Exploring an antibody interface with small nuclear ribonucleoprotein G

The starting design is an antibody Fv modelled against the strands, loops and N-terminal helix of small nuclear ribonucleoprotein G from Dikarya.

Target sequence: MSKAAAPDLKKYLDKQVFVQLNGSRKVYGVLRGYDIFLNIVVEDAYEEKSTGEKAPIGSAAIRGNSVIMIEALDKIA

Starting design: VH: QVQLQESGPGLVKPSQTLSLTCSFSGFSLATSYVDNGWIRQPSGKGLEWLAHIGYFGPKAYNPSLKSRLTISKDTSKNQVSLKITSVTAADTAVYFCARFGGSNRAYDSWGQGTLVTVSS VL: DIQMTQSTSSLSASVGDRVTITCRASQSISGYLNWYQQKPGKAVKLLIYWADSLHSGVPSRFSGSGSGTDYTLTISSLQQEDFATYFCQQTYSTILTFGQGTKLEIK

The predicted pose of the binder on its target:
């Protein structure tokens, strides 16, 4: 079975997003791009630690196969 | 400014391996989160996509040519390469390299192309 | 593989004409469609990405539209420098494919 059609990541470009990764890792940032393998680039990013602490990580490229879910965030700014 | 330049042998004999190199200036393969691809065009014909390499190293190939193609990247030399094994006259074409942007999801910078002729 | 069909291989037009070039995908590609311009002796240029977004530096007389399987490139008032070959490309799949091209010739 082919992988489900790529989510419409275009609607998330330049938006603040939450990214759920494998291993229960959580990243927040602004989505700046994605490629044909669904690898993504986020900027102004931070990782939410299990303690709730948010550790800044700056600009990050994330392997597409590590991404479980992407969600647009309403707020912020 | 971003520039891409293809380098190839010009003339290759049938059954040999064709090796192509794309050299980049104006940006760094090591620090720029971009993909790269190779496209060819036989004389008087359309564009045929050959291969694509992602920033993290995953590769995609034209299925009709996959067994003969190898794309690779050397970030220390700021180069992307393509090899095509067992060439025939059907491999005579202009070969282009191109950069694939994540924000536009398109080949947004192309080299001028290099002609490769396969001749006995 | 997703096949991209440009039903017109060659099109003749005059300076000042409104020109429309079409491209059809063999399945829905959700707007993952690019348009490129190729002139002899020059690098291939990106014109339109995301079906309808104009690439930086491309004249505003170029526009794109479409959804699902059917896409169009429009030149609102043809200029002398616009005589070229135009290719569509889908990026929905990891196997990227181009249309066969539409050559726009002076009438």
């Amino acid at each position: 079975m082919s992988k489900a059609a790529a989510p419409d990541l275009k609607k998330y470009l330049d938006k603040q997003v939450f990214v759920q990764l494998n291993g229960s890792r959580k990243v927040y940032g602004v989505l700046r791009g994605y490629d044909i393998f669904l690898n993504i680039v986020v900027e102004d990013a931070y990782e939410e630690k299990s303690t709730g602490e948010k550790a800044p990580i700056g600009s990050a490229a994330i392997r597409g196969n590590s991404v479980i879910m992407i969600e647009a965030l309403d707020k912020i700014a | 400014q971003v520039q891409l330049q293809e380098s190839g042998p010009g003339l290759v004999k049938p059954s040999q391996t064709l090796s192509l190199t794309c050299s980049f200036s104006g940006f760094s393969l090591a620090t720029s989160y971009v993909d790269n691809g190779w496209i060819r065009q036989p004389s008087g014909k359309g564009l045929e996509w050959l291969a694509h390499i992602g920033y993290f190293g995953p590769k995609a190939y034209n299925p009709s040519l996959k067994s003969r193609l190898t794309i690779s990247k050397d970030t220390s030399k700021n180069q992307v390469s393509l090899k095509i094994t067992s060439v025939t006259a059907a491999d005579t074409a202009v070969y282009f390299c191109a950069r694939f942007g994540g924000s536009n999801r398109a080949y947004d910078s192309w080299g001028q192309g290099t002609l490769v002729t396969v001749s006995s | 593989d997703i096949q991209m069909t440009q039903s017109t291989s060659s099109l003749s037009a005059s300076v000042g004409d409104r020109v429309t070039i079409t491209c059809r995908a063999s399945q829905s590609i959700s707007g993952y469609l690019n348009w490129y311009q190729q002139k002899p002796g020059k690098a291939v240029k990106l014109l339109i990405y995301w079906a309808d977004s104009l690439h930086s530096g491309v004249p505003s007389r170029f526009s794109g539209s479409g959804s699902g399987t059917d896409y169009t490139l429009t030149i609102s008032s043809l200029q002398q420098e616009d005589f070229a070959t135009y290719f569509c490309q889908q990026t929905y799949s990891t196997i990227l494919t181009f249309g066969q091209g539409t050559k726009l010739e002076i009438k």

All structures and outcomes here are computed predictions, untested in the laboratory. Numbering is sequential along each chain. Antibody residues are marked VH or VL, and unmarked numbered residues belong to the target.

VH His52, VH Phe100, VH Arg105 and VL Leu96 gather around the target's Ile36. On one side, VL Tyr32 and VL Trp50 meet Tyr34. On the other, VH Phe56 lies across Asn39, Ala61, Ile62 and Arg63.

Q: Round 1 puts methionine in place of VH Arg105, a CDR-H3 residue that touches Tyr34 and Ile36 and hydrogen-bonds to the backbone of Asp35. Would the antibody become a poorer binder?

A: No, it is predicted to be a better one, and it becomes the current lead. Methionine lies against Tyr34, Asp35 and Ile36, while VL Thr91 gains a backbone hydrogen bond to Lys3. Nonpolar packing may suit this patch more than arginine's bond did.

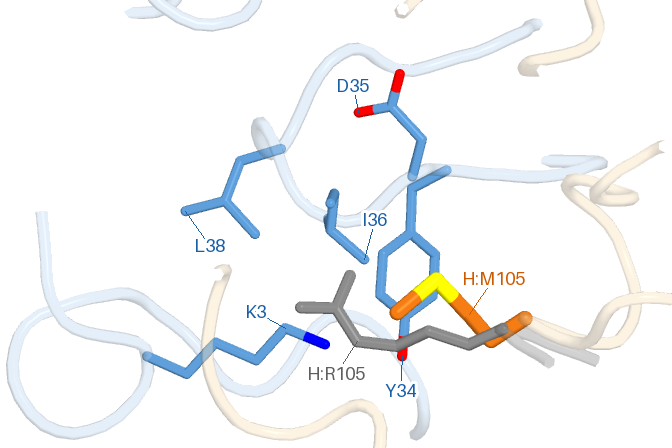
Methionine (orange) in place of VH Arg105 (gray), near target Tyr34, Asp35 and Ile36 (blue). In every panel, a dashed line is a polar contact in that particular model; the text counts only contacts that most of the models share.

Q: Round 2 puts glycine in place of VH Ala106, which has no stable target contact. What is the expected affinity change?

A: A large decrease is expected, so alanine stays. No reliable pose emerges to explain it, though glycine may make CDR-H3 too flexible.

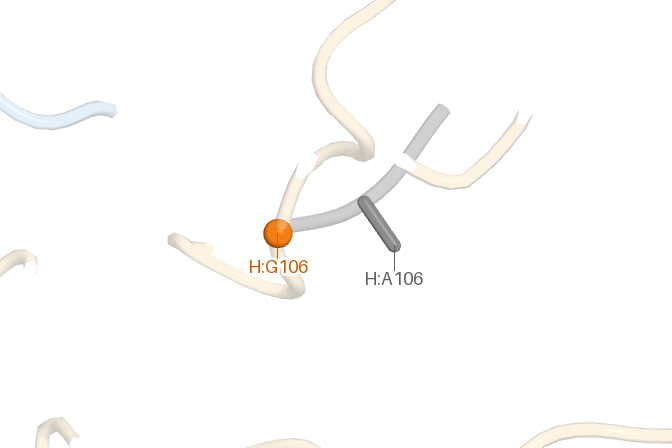
Glycine in place of VH Ala106, with no target residue close enough to draw.

Q: Round 3 puts glutamate in place of VH Pro58, which touches Phe37 from CDR-H2, and aspartate in place of VH Asn104, which makes no lasting contact. How does binding change?

A: The pair boosts predicted binding and joins the current lead. Glutamate keeps the Phe37 contact and hydrogen-bonds to Asn39, despite the like charge of nearby Asp35. VH Asp104 still has no steady partner. VH Tyr33 gains a bond to the Ser59 backbone, and VL Thr91 loses its bond. The new bonds may help, but neither replacement can be credited alone.

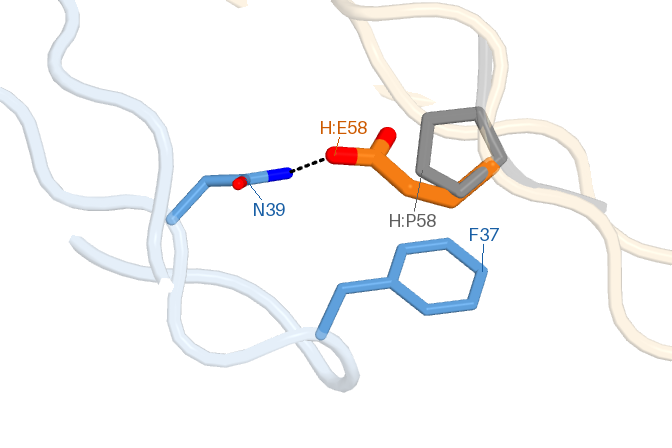
Glutamate in place of VH Pro58, near target Phe37 and Asn39.

Q: Round 4 puts methionine in place of VL Thr94, which grazes Ile36 from CDR-L3. Will the target be bound less tightly?

A: No, about equally tightly in the model, and threonine stays. Methionine reaches both Ile36 and Phe37, so added contact need not bring a gain.

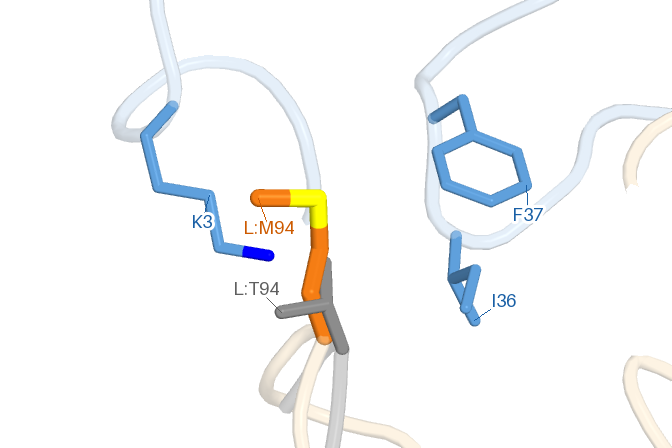
Methionine in place of VL Thr94, near target Ile36 and Phe37.

Q: Round 5 puts lysine in place of VH Asp35, which sits against the target's own Asp35, and tryptophan in place of VH Phe56, which covers Asn39 and Ala61 through Arg63. Would binding be unaffected?

A: No, predicted binding drops sharply, and both are discarded. The model cannot place this variant with confidence. Lysine offers an opposite charge, but either larger side chain might crowd the interface.

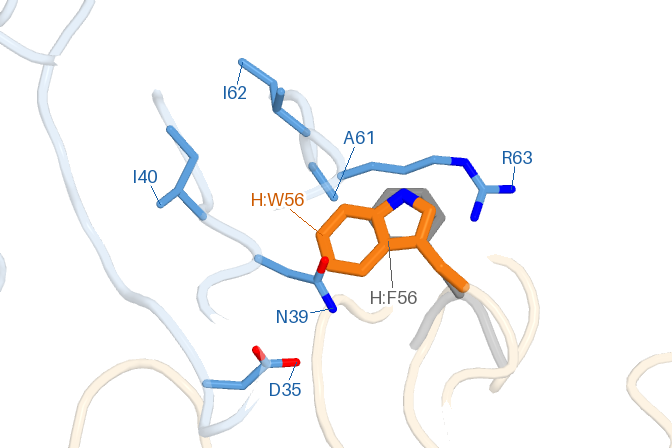
Tryptophan in place of VH Phe56, overlaid on the earlier pose near target Asn39, Ala61 and Arg63.

Q: Round 6 puts glutamate in place of VL Gly31, which brushes Lys10 from CDR-L1. Would this make a poorer binder?

A: No, it is predicted to be about as good, and glycine stays. Glutamate also only skims Lys10, forming no salt bridge.

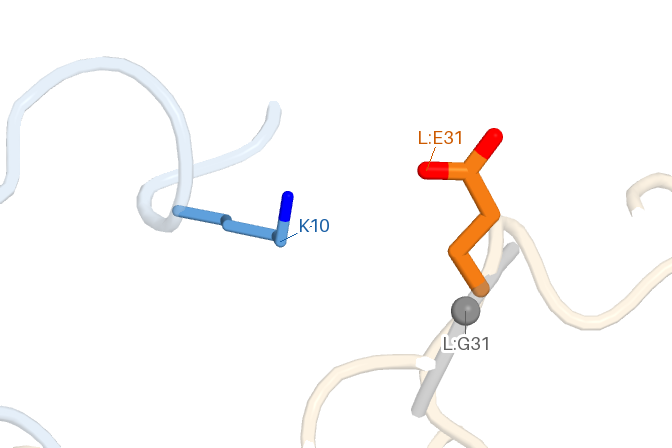
Glutamate in place of VL Gly31, near target Lys10.

Q: Round 7 puts glutamine in place of VH His52, which touches Ile36 and Phe37, and arginine in place of VH Phe56, the ring over Asn39 and Ala61 through Arg63. What affinity change is expected?

A: A large predicted decrease, so neither is kept. Glutamine loses Phe37. Arginine bonds to the Ala61 backbone but gives up most of the ring's packing and brings positive charge beside Arg63. Neighbouring contacts shift too. Lost packing and repulsion may both contribute.

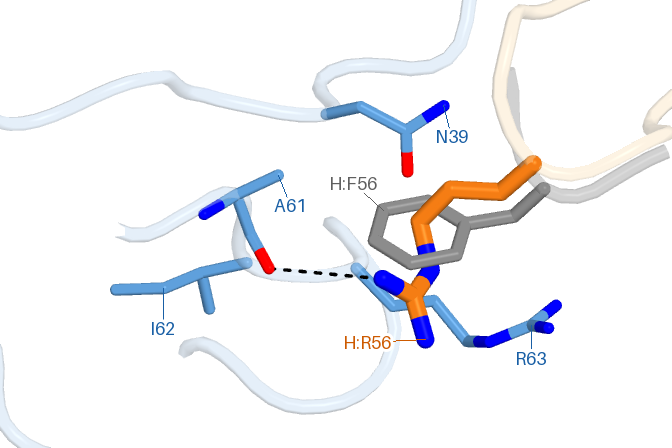
Arginine in place of VH Phe56, near target Ala61 and Arg63.

Q: Round 8 puts lysine in place of VH Phe100, which rests on Ile36 from CDR-H3. What does this do to binding?

A: It severely erodes predicted binding and is dropped. Lysine bonds to the Tyr34 backbone and touches Asp35 but leaves Ile36, while VH Tyr33 loses packing against Ser59 and Ala60. Burying a charge here probably costs more than the bond returns.

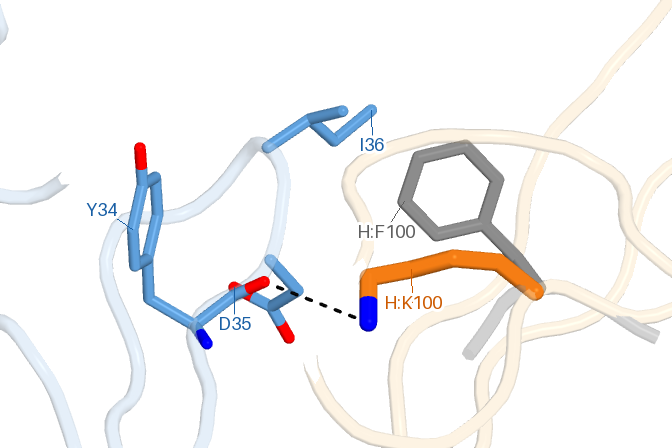
Lysine in place of VH Phe100, near target Tyr34, Asp35 and Ile36.

Q: Round 9 puts tyrosine in place of VH Asp35, which touches target Asp35, and phenylalanine in place of VL Tyr32, which contacts and hydrogen-bonds to Tyr34. Will the target be held less tightly?

A: Yes, far less tightly by prediction, and the current lead stands. No dependable pose is found. Added bulk at VH 35 or the missing VL hydroxyl could be responsible.

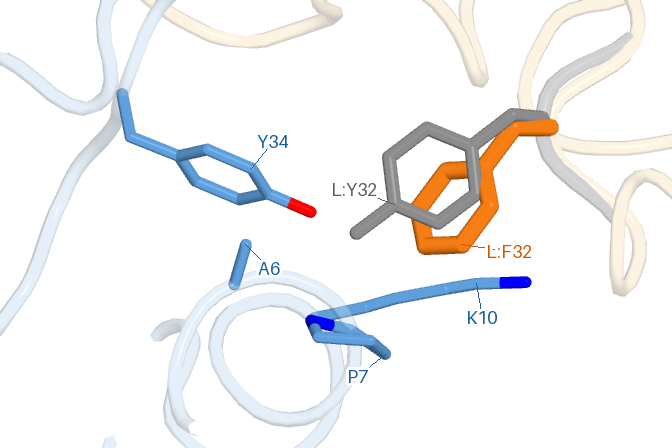
Phenylalanine in place of VL Tyr32, overlaid on the earlier pose near target Pro7, Lys10 and Tyr34.

Q: Round 10 puts methionine in place of VH Gly102, which shares a backbone-to-backbone hydrogen bond with Tyr34. Is it true that binding would be unaffected?

A: No, predicted binding rises, and this becomes the current lead. Methionine keeps the bond and settles against Gly33, Tyr34, Asp35 and Val41. It probably helps by covering strand surface that glycine leaves bare.

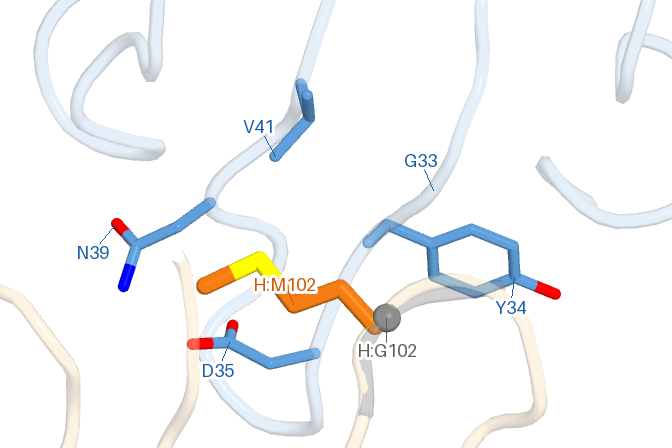
Methionine in place of VH Gly102, near target Gly33, Tyr34, Asp35 and Val41.

Q: Round 11 puts serine in place of VL Tyr32, now hydrogen-bonded to Asp8 and Tyr34, and valine in place of VL Thr94, now against Ile36. Would the antibody be a poorer binder?

A: No, about as good in the model, and neither is adopted. Valine retains Ile36, while serine merely grazes Pro7. The tyrosine's bonds seem dispensable, unless valine offsets their loss.

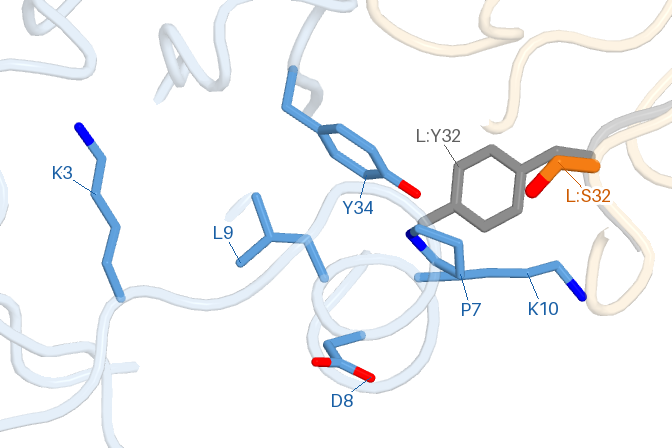
Serine in place of VL Tyr32, near target Pro7, Asp8 and Tyr34.

Q: Round 12 puts phenylalanine in place of VH Tyr33, which covers Val41 and Ser59 through Ala61 from CDR-H1, and glycine in place of VL Thr94, beside Ile36. What is the expected affinity change?

A: None to speak of is predicted, so the current lead stands. Phenylalanine keeps the packing without the Ser59 bond, suggesting that the ring matters more than the hydroxyl. Glycine scarcely reaches Ile36, and VH Phe100 loses that contact.

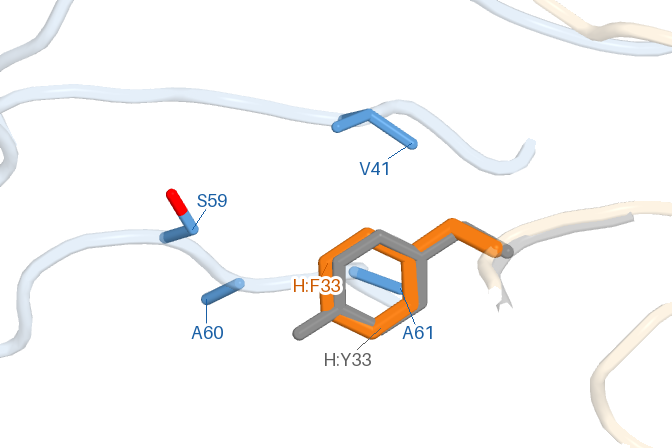
Phenylalanine in place of VH Tyr33, near target Val41, Ser59, Ala60 and Ala61.

Q: Round 13 puts histidine in place of VH Phe100, now against Asp35 and Ile36, and tyrosine in place of VL Ser30, which lacks a steady contact. How does binding respond?

A: Predicted binding stays much as it is, and neither is kept. Histidine only brushes Ile36, tyrosine meets Pro7, and VL Tyr92 gains packing against Lys3. Losses and gains may cancel.

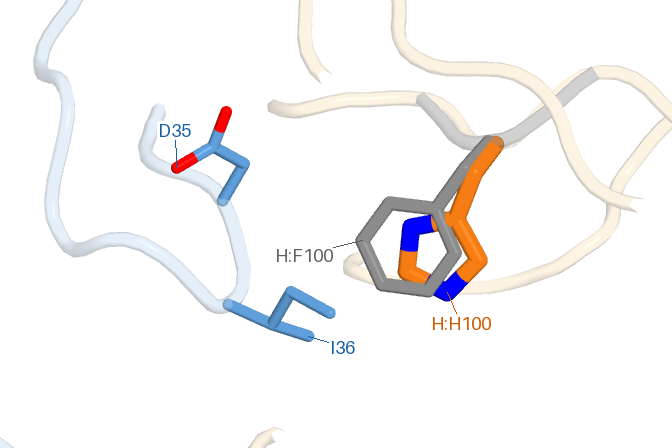
Histidine in place of VH Phe100, near target Asp35 and Ile36.

Q: Round 14 puts valine in place of VH His52, which spans Ile36 and Phe37. Will the target be bound less tightly?

A: No, about equally tightly by prediction, and histidine stays. Valine touches only Phe37, so reaching Ile36 from here appears optional.

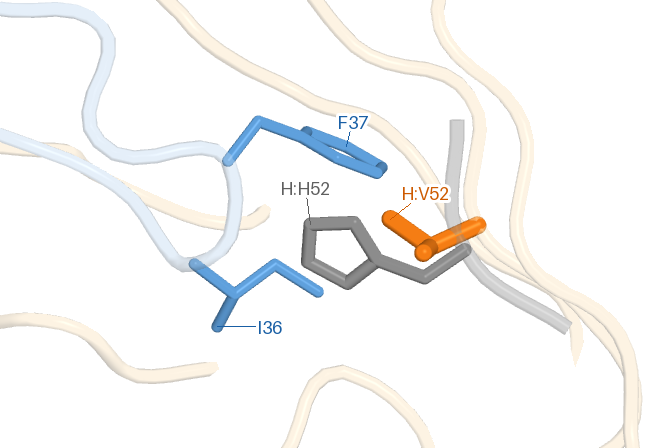
Valine in place of VH His52, near target Ile36 and Phe37.

Q: Round 15 puts lysine in place of VH Phe56, still covering Asn39 and Ala61 through Arg63. Would this leave binding unaffected?

A: No, predicted binding falls steeply, and phenylalanine stays. Lysine makes backbone-involving hydrogen bonds with Ala61 and Arg63 but loses Ile62. A flexible positive chain beside Arg63 is probably a poor substitute for a flat, nonpolar ring.

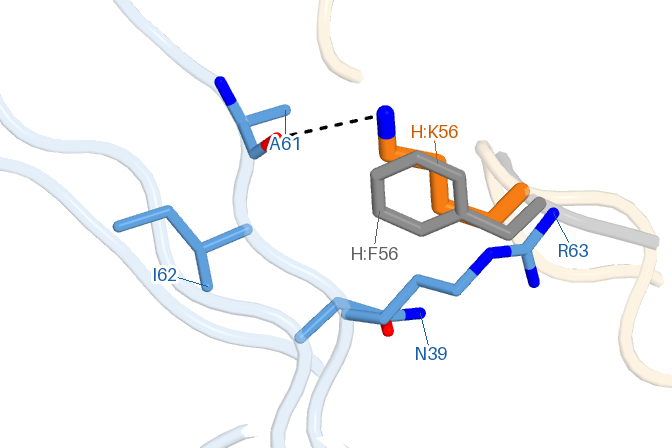
Lysine in place of VH Phe56, near target Asn39, Ala61, Ile62 and Arg63.

Q: Round 16 puts leucine in place of VH Phe56, on that same patch, and glycine in place of VH Met102, which covers Gly33 through Asp35 and Val41. Would this give a poorer binder?

A: Yes, a poorer one is predicted, and both are rejected. Leucine misses Ile62, and glycine keeps only the backbone bond, although VH Glu58 gains a salt bridge to Arg63. Undoing round 10 could explain the decline, leaving leucine's share uncertain.

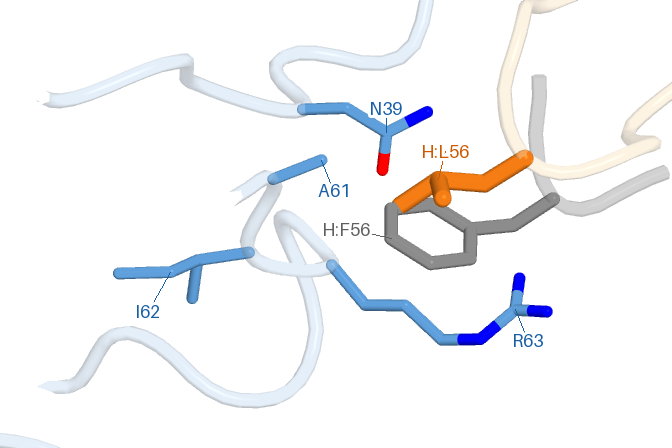
Leucine in place of VH Phe56, near target Asn39, Ala61, Ile62 and Arg63.

The best design is the lead from round 10, carrying VH Glu58, VH Met102, VH Asp104 and VH Met105. It is predicted to bind far better than the start, with a confidently modelled interface.

Final design: VH: QVQLQESGPGLVKPSQTLSLTCSFSGFSLATSYVDNGWIRQPSGKGLEWLAHIGYFGEKAYNPSLKSRLTISKDTSKNQVSLKITSVTAADTAVYFCARFGMSDMAYDSWGQGTLVTVSS VL: DIQMTQSTSSLSASVGDRVTITCRASQSISGYLNWYQQKPGKAVKLLIYWADSLHSGVPSRFSGSGSGTDYTLTISSLQQEDFATYFCQQTYSTILTFGQGTKLEIK

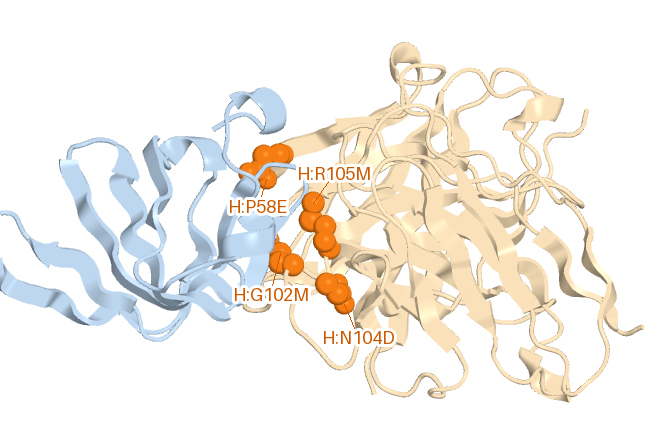
The final complex, with the target pale blue, the antibody pale orange and changed side chains as orange spheres.

The predictions favor nonpolar coverage of the target from Gly33 to Ile36, supplied by methionines at VH 102 and VH 105, with the backbone bond to Tyr34 preserved. They also favor phenylalanine at VH 56 over Ala61 through Arg63, and VH Glu58 together with VH Asp104. Uncharged rings appear to suit VH 33 and VH 100, while VH 52, VL 31 and VL 94 tolerate some variation without benefit.

They disfavor positive charge at VH 56 or VH 100 and glycine at VH 106. Larger residues at VH 35 are suspect, though tried only alongside other replacements. Against this target, a new hydrogen bond is not expected to make up for trading a well-packed ring for a charged chain.